Researcher: The target is a Ryr domain-containing protein from Hyphomonadaceae, named for a ryanodine receptor domain. Its sequence is: MDDAKLTAIARTVHEAMRGWVKAHDGTATPAWANAPKWMKDSSRESVLFAINNPDAPHSAQHDQWMEQKKRDGWTFGKTKDADKKTHPMLIPYDELPEFEQRKDAIVKALALSLSKPL

The starting binder is an antibody Fv: VH: EVQLQQSGPGLVKPSQTLSLTCAISGDFRDPEYTTWNWIRQSPSRGLEWLGRTNLRRGGDNDYAVSVKSRITINPDTSKNQFSLQLNSVTPEDTAVYYCARRLLLSMSFFDYDGMNVWGQGTMVTVSS VL: QAVVTQPASVSGSPGQSITISCTGTSSDIGDDDDVSWYQQHPGKAPKLIIYEVAPSNSGISYRFSGSKSGNTASLTISGLQAEDEANYYCSSEDYLNSFGGGTKVTVL

Where do they meet?

Modeller: The structures and the direction of every binding change come from computation, with no measurement to confirm them. Binder residues are marked heavy or light and numbered sequentially along each chain; unmarked residues are the target's.

The long CDR-H3 loop lies against helices bearing Trp38, Met39 and Ser42, and against a loop bearing Lys80, His87, Pro88 and Met89. Acidic binder residues gather around Lys80, while CDR-L2 sits near Pro36 and Trp38. Each variant is compared with the parent, the best design so far.

Researcher: What happens with heavy Asp113Asn and light Glu52Phe/Asp94Arg/Tyr95Lys?

Modeller: Predicted binding is essentially unchanged, so the parent stays. Heavy Asn113 gives up a salt bridge to Lys80, and light residue 52 trades Pro36 for Trp38 and Met39. In CDR-L3, light Arg94 gains a salt bridge and light Lys95 a backbone hydrogen bond, both with Asp83. Gains and losses may cancel.

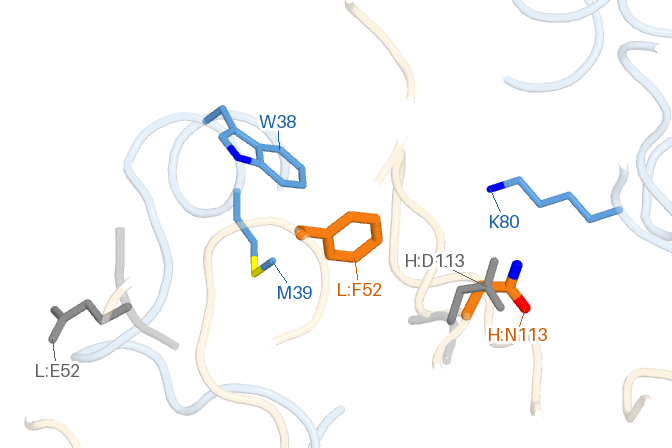
Light Glu52Phe and heavy Asp113Asn, with old side chains gray, new ones orange, and target Trp38, Met39 and Lys80 blue. Each close-up shows one of several predicted models, with close polar atoms joined by dashes; a bond that most other predictions lack is treated as absent in the text.

Researcher: And light Ser56Arg?

Modeller: It scores below the parent and is dropped. This CDR-L2 serine has no stable partner, whereas arginine hydrogen-bonds to Asn34. Other contacts appear too, but heavy Ser108 loses its hydrogen bond to Ser46 and heavy Phe110 leaves Ser42. Those CDR-H3 contacts may matter more than the additions.

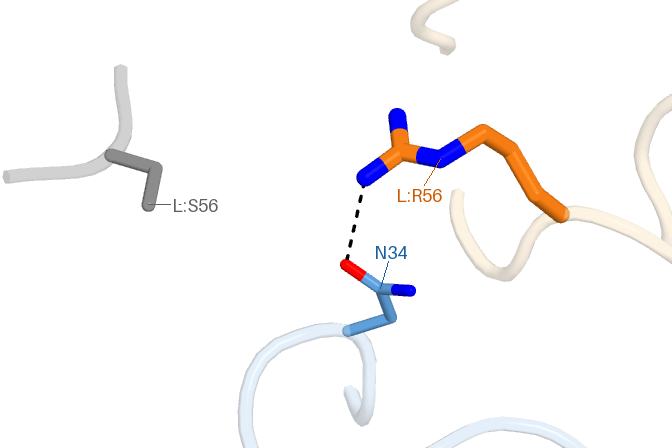
Light Ser56Arg with target Asn34.

Researcher: What about heavy Leu104Gln with light Val53Tyr/Glu93Asp/Tyr95Asn?

Modeller: The set is predicted to be very harmful. In the parent, heavy Leu104 in CDR-H3 rests against Lys80 and Pro88, light Val53 touches Trp38, and light Glu93 pairs with Lys80. The variant cannot be placed reliably on the target, so its contacts are unknown and no single edit takes the blame.

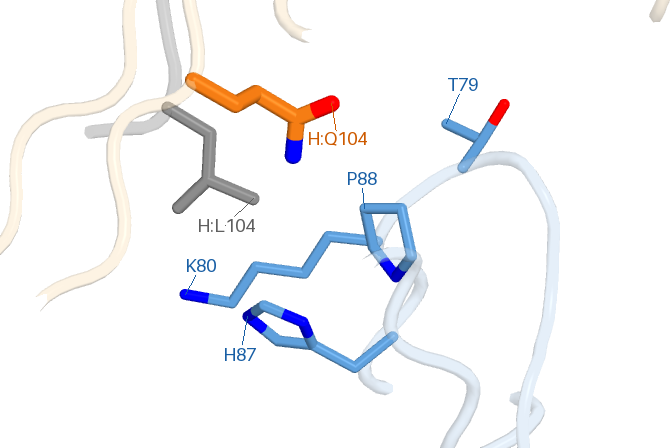
Heavy Leu104Gln with target Thr79, Lys80, His87 and Pro88.

Researcher: How does heavy Asp60Glu/Leu104Asp with light Ser58Glu/Tyr95Gln fare?

Modeller: It scores far below the parent, again without a dependable pose. Heavy Asp60 only grazes Lys78, and neither light position has a steady contact. That makes heavy residue 104 the likeliest cause, with a short, charged side chain replacing nonpolar packing.

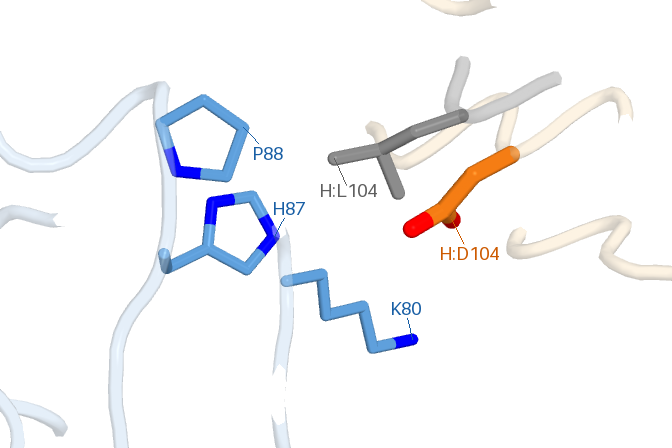
Heavy Leu104Asp with target Lys80, His87 and Pro88.

Researcher: And heavy Arg101Ser/Asp111Tyr?

Modeller: Predicted binding is greatly reduced. In the parent's CDR-H3, heavy Arg101 makes a salt bridge to Asp25 and a hydrogen bond to Thr27, while heavy Asp111 does likewise with Lys80 and His87. The new arrangement is uncertain, but removing these complementary charges plausibly explains the drop.

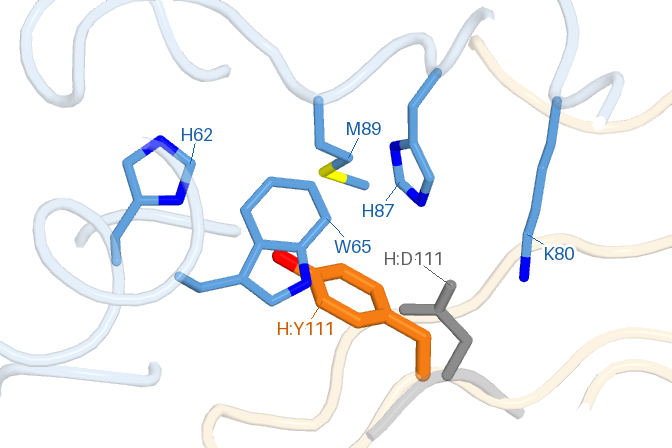
Heavy Asp111Tyr with target Trp65, Lys80 and His87.

Researcher: What does heavy Leu104Gln do alone?

Modeller: It is predicted to be very harmful by itself, and leaves no trustworthy pose. Glutamine is close to leucine in size, but its polar amide probably suits the ring of Pro88 and the hydrocarbon stem of Lys80 poorly.

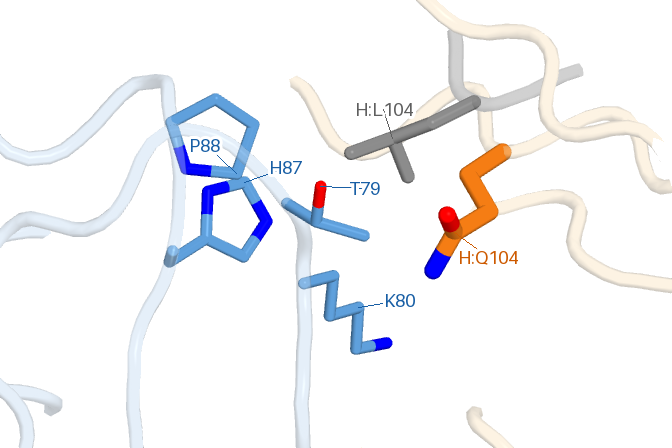
Heavy Leu104Gln beside target Thr79, Lys80, His87 and Pro88.

Researcher: What of heavy Arg102Ser/Leu104Ile with light Asp33Asn/Glu52Arg?

Modeller: This variant scores far below the parent, and its placement is unresolved. Originally, heavy Arg102 just brushes Lys80, light Glu52 lies against Pro36, and light Asp33 has no regular partner. Isoleucine keeps heavy residue 104 nonpolar but branches nearer the backbone, so shape may matter, although the other edits could be responsible.

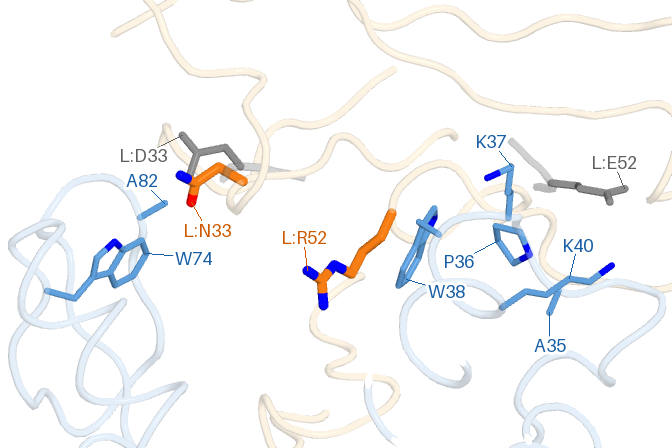
Light Glu52Arg/Asp33Asn, overlaid on the parent's pose, with target Pro36, Trp38 and Ala82.

Researcher: And heavy Leu104Phe with light Ala54Leu?

Modeller: Predicted binding is reduced, though less severely. Light Ala54 makes no lasting contact, and an aromatic ring may fit awkwardly in leucine's place by Lys80 and Pro88. Without a reliable pose, that remains a guess.

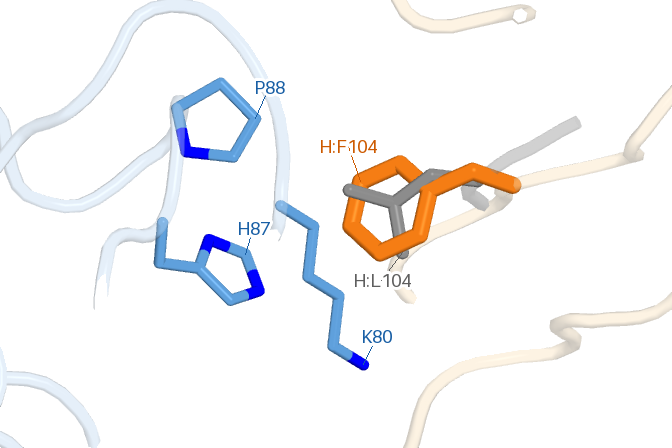
Heavy Leu104Phe with target Lys80, His87 and Pro88.

Researcher: How about light Glu52Gln?

Modeller: It is predicted to be harmless, with no gain to keep. The Pro36 contact disappears and light Val53 leaves Trp38, while heavy Leu104 picks up Met89. The charge at this CDR-L2 position seems dispensable.

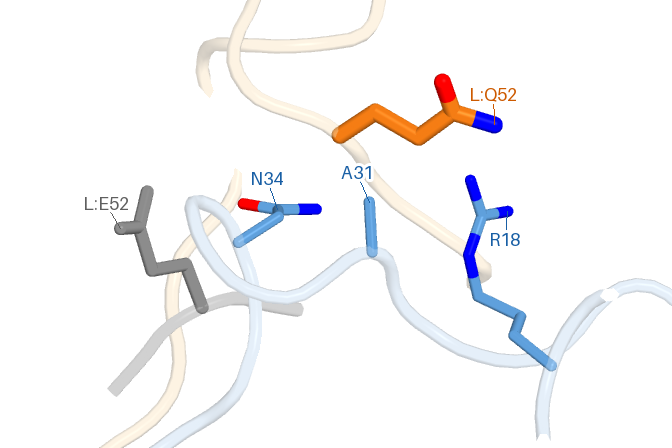
Light Glu52Gln with target Arg18, Ala31 and Asn34.

Researcher: And heavy Leu104Val/Asp113Glu?

Modeller: Predicted binding is sharply reduced, and no pose is convincing. Valine shortens the side chain that reaches Lys80 and Pro88, while glutamate lengthens an acid paired with Lys80. Both preserve the chemistry, so either may spoil the geometry.

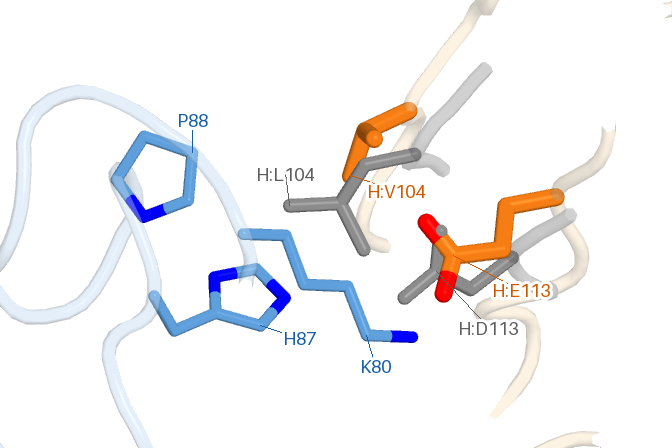
Heavy Leu104Val/Asp113Glu with target Lys80, His87 and Pro88.

Researcher: What comes of heavy Thr35Val/Asp111Glu?

Modeller: It scores about level, so the starting design remains the parent. Heavy Glu111 keeps the salt bridge to Lys80 and the hydrogen bond to His87, suggesting that either acid serves here. Heavy Val35 in CDR-H1 merely skims Thr79.

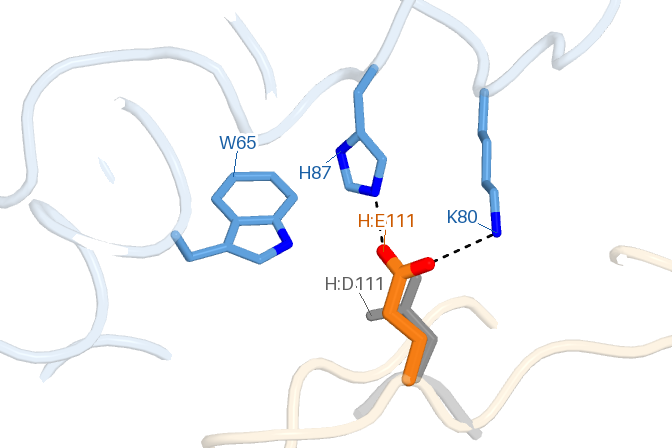
Heavy Asp111Glu with target Trp65, Lys80 and His87.

Researcher: And heavy Ser106Arg with light Asp32Leu?

Modeller: Predicted binding is improved, and this becomes the parent. In CDR-H3, heavy Arg106 retains serine's Met89 contact and backbone hydrogen bond to Lys103, then extends along Trp65 and forms a salt bridge with Asp104. Its length and charge probably help. Light residue 32 has no steady contact either way, though this pair cannot separate the effects.

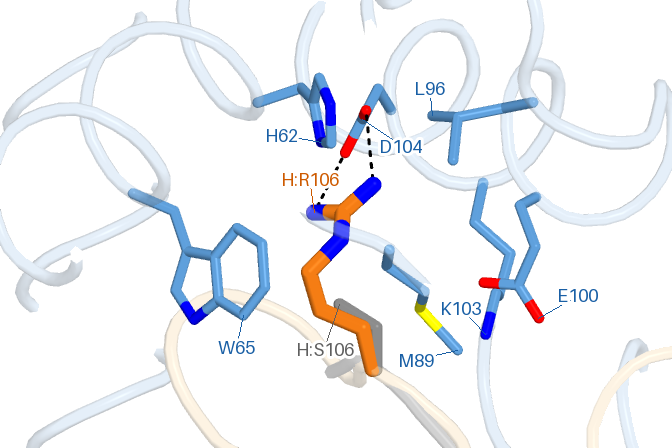
Heavy Ser106Arg with target Trp65, Met89, Lys103 and Asp104.

Researcher: What does heavy Tyr33Pro do?

Modeller: It leaves predicted binding about unchanged and is not kept. In CDR-H1, proline still meets Pro88 and Met89 but loses Pro97. The binder shifts, gaining some contacts and shedding others, so the aromatic ring appears unnecessary.

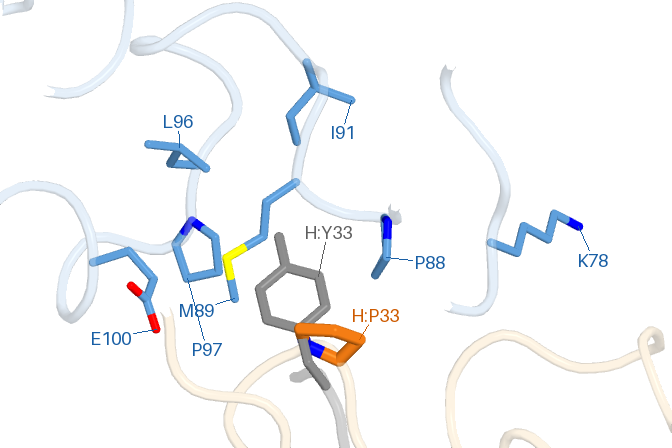
Heavy Tyr33Pro with target Pro88, Met89 and Pro97.

Researcher: And heavy Met107Trp?

Modeller: That scores above the parent and is carried forward. Methionine at this CDR-H3 position touches only Met17. Tryptophan spreads across His14, Met17, Arg18, Thr29 and Met39, with a backbone hydrogen bond to Ser42. Its broad ring seems to fill space that methionine leaves open. Nearby, heavy Arg106 gains a hydrogen bond to His62 and heavy Phe109 meets Trp65.

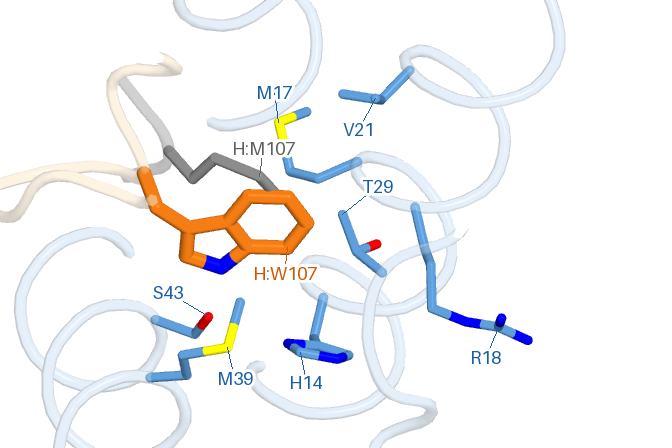
Heavy Met107Trp with target His14, Met17, Arg18, Thr29 and Met39.

Researcher: What about heavy Tyr33Lys/Ser108Leu/Asp111Glu with light Asp34Ile?

Modeller: Together they are predicted to be very harmful. Heavy Lys33 exchanges packing against Pro88, Met89 and Pro97 for salt bridges to Asp25 and Glu100. Heavy Leu108 touches more of the target but loses the hydrogen bond to Ser46, and light Ile34 forfeits a salt bridge to Lys80. Heavy Glu111, tolerated earlier, keeps its polar bonds and adds Lys69. The losses may outweigh the gains, but the contacts do not clearly explain so large a drop.

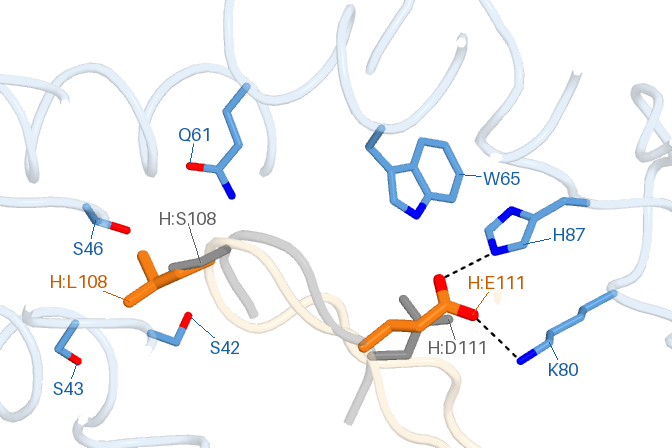
Heavy Ser108Leu/Asp111Glu with target Ser42, Ser46, Lys80 and His87.

Researcher: And heavy Arg106Ser?

Modeller: It scores far below the parent, so arginine stays. Serine hydrogen-bonds to Glu100 and Lys103 in a shifted pose, but loses His62, Trp65 and the Asp104 salt bridge. Because light Leu32 remains, this reversal isolates the arginine's predicted value.

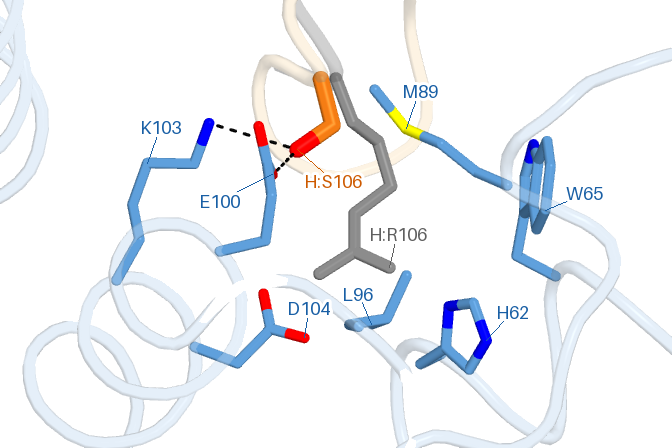
Heavy Arg106Ser with target His62, Trp65, Glu100 and Asp104.

Researcher: How does heavy Leu103Ser/Phe110Ser/Tyr112Phe with light Asp94Gly fare?

Modeller: The set is predicted to be helpful and is kept. Heavy Ser103 hydrogen-bonds to Thr27, where leucine only leans against it. Heavy Ser110 retains the Trp38 contact and makes backbone hydrogen bonds to Ser42 and Trp65. Heavy Phe112 adds Thr27 to its Thr29 contact, while light Gly94 loosens contact with Asp83. Small polar residues may suit these hydrogen-bonding partners, but the credit belongs to the whole set.

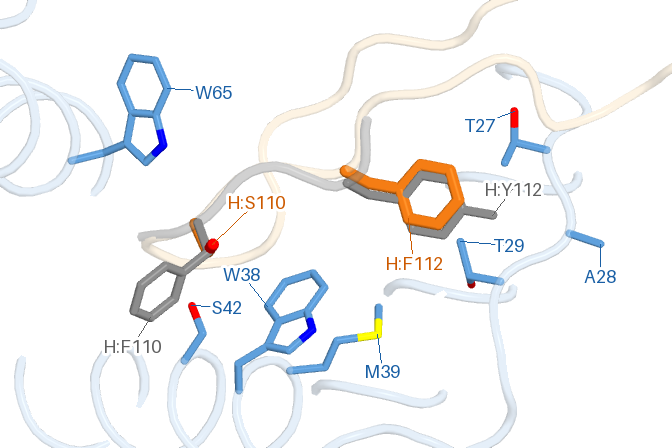
Heavy Tyr112Phe/Phe110Ser with target Thr27, Thr29, Trp38, Ser42 and Trp65.

Researcher: Which design is best overall?

Modeller: That last variant, which scores far above the start and has a confidently predicted interface. It carries heavy Leu103Ser/Ser106Arg/Met107Trp/Phe110Ser/Tyr112Phe and light Asp32Leu/Asp94Gly. Its sequence is: VH: EVQLQQSGPGLVKPSQTLSLTCAISGDFRDPEYTTWNWIRQSPSRGLEWLGRTNLRRGGDNDYAVSVKSRITINPDTSKNQFSLQLNSVTPEDTAVYYCARRSLLRWSFSDFDGMNVWGQGTMVTVSS VL: QAVVTQPASVSGSPGQSITISCTGTSSDIGDLDDVSWYQQHPGKAPKLIIYEVAPSNSGISYRFSGSKSGNTASLTISGLQAEDEANYYCSSEGYLNSFGGGTKVTVL

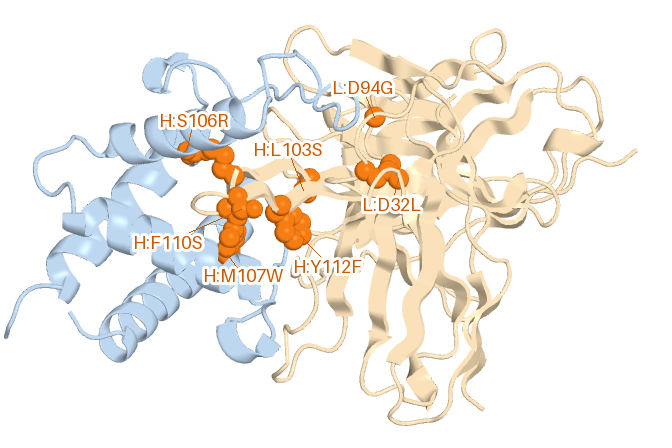
The final complex, with the target pale blue, the binder pale orange, and side chains that differ from the start as orange spheres.

Researcher: So what does this target want from a binder?

Modeller: The predictions favor an interface carried by CDR-H3. Single edits support leucine at heavy 104 against Lys80 and Pro88, a long, positive arginine at heavy 106 reaching Asp104, and a broad tryptophan at heavy 107 beside Met17 and Met39.

Grouped edits suggest keeping heavy Arg101 opposite Asp25 and acids around Lys80, with either aspartate or glutamate at heavy 111. They also lean toward serines at heavy 103, 108 and 110, and phenylalanine at heavy 112. There is some freedom at light 52, and heavy 33 accepts proline.

Every variant that replaces heavy Leu104 scores lower, even with another nonpolar residue, though only glutamine is examined alone. The predictions also disfavor shrinking heavy Arg106 to serine, removing the charges at heavy 101 and 111 together, and adding contacts at the expense of existing CDR-H3 hydrogen bonds.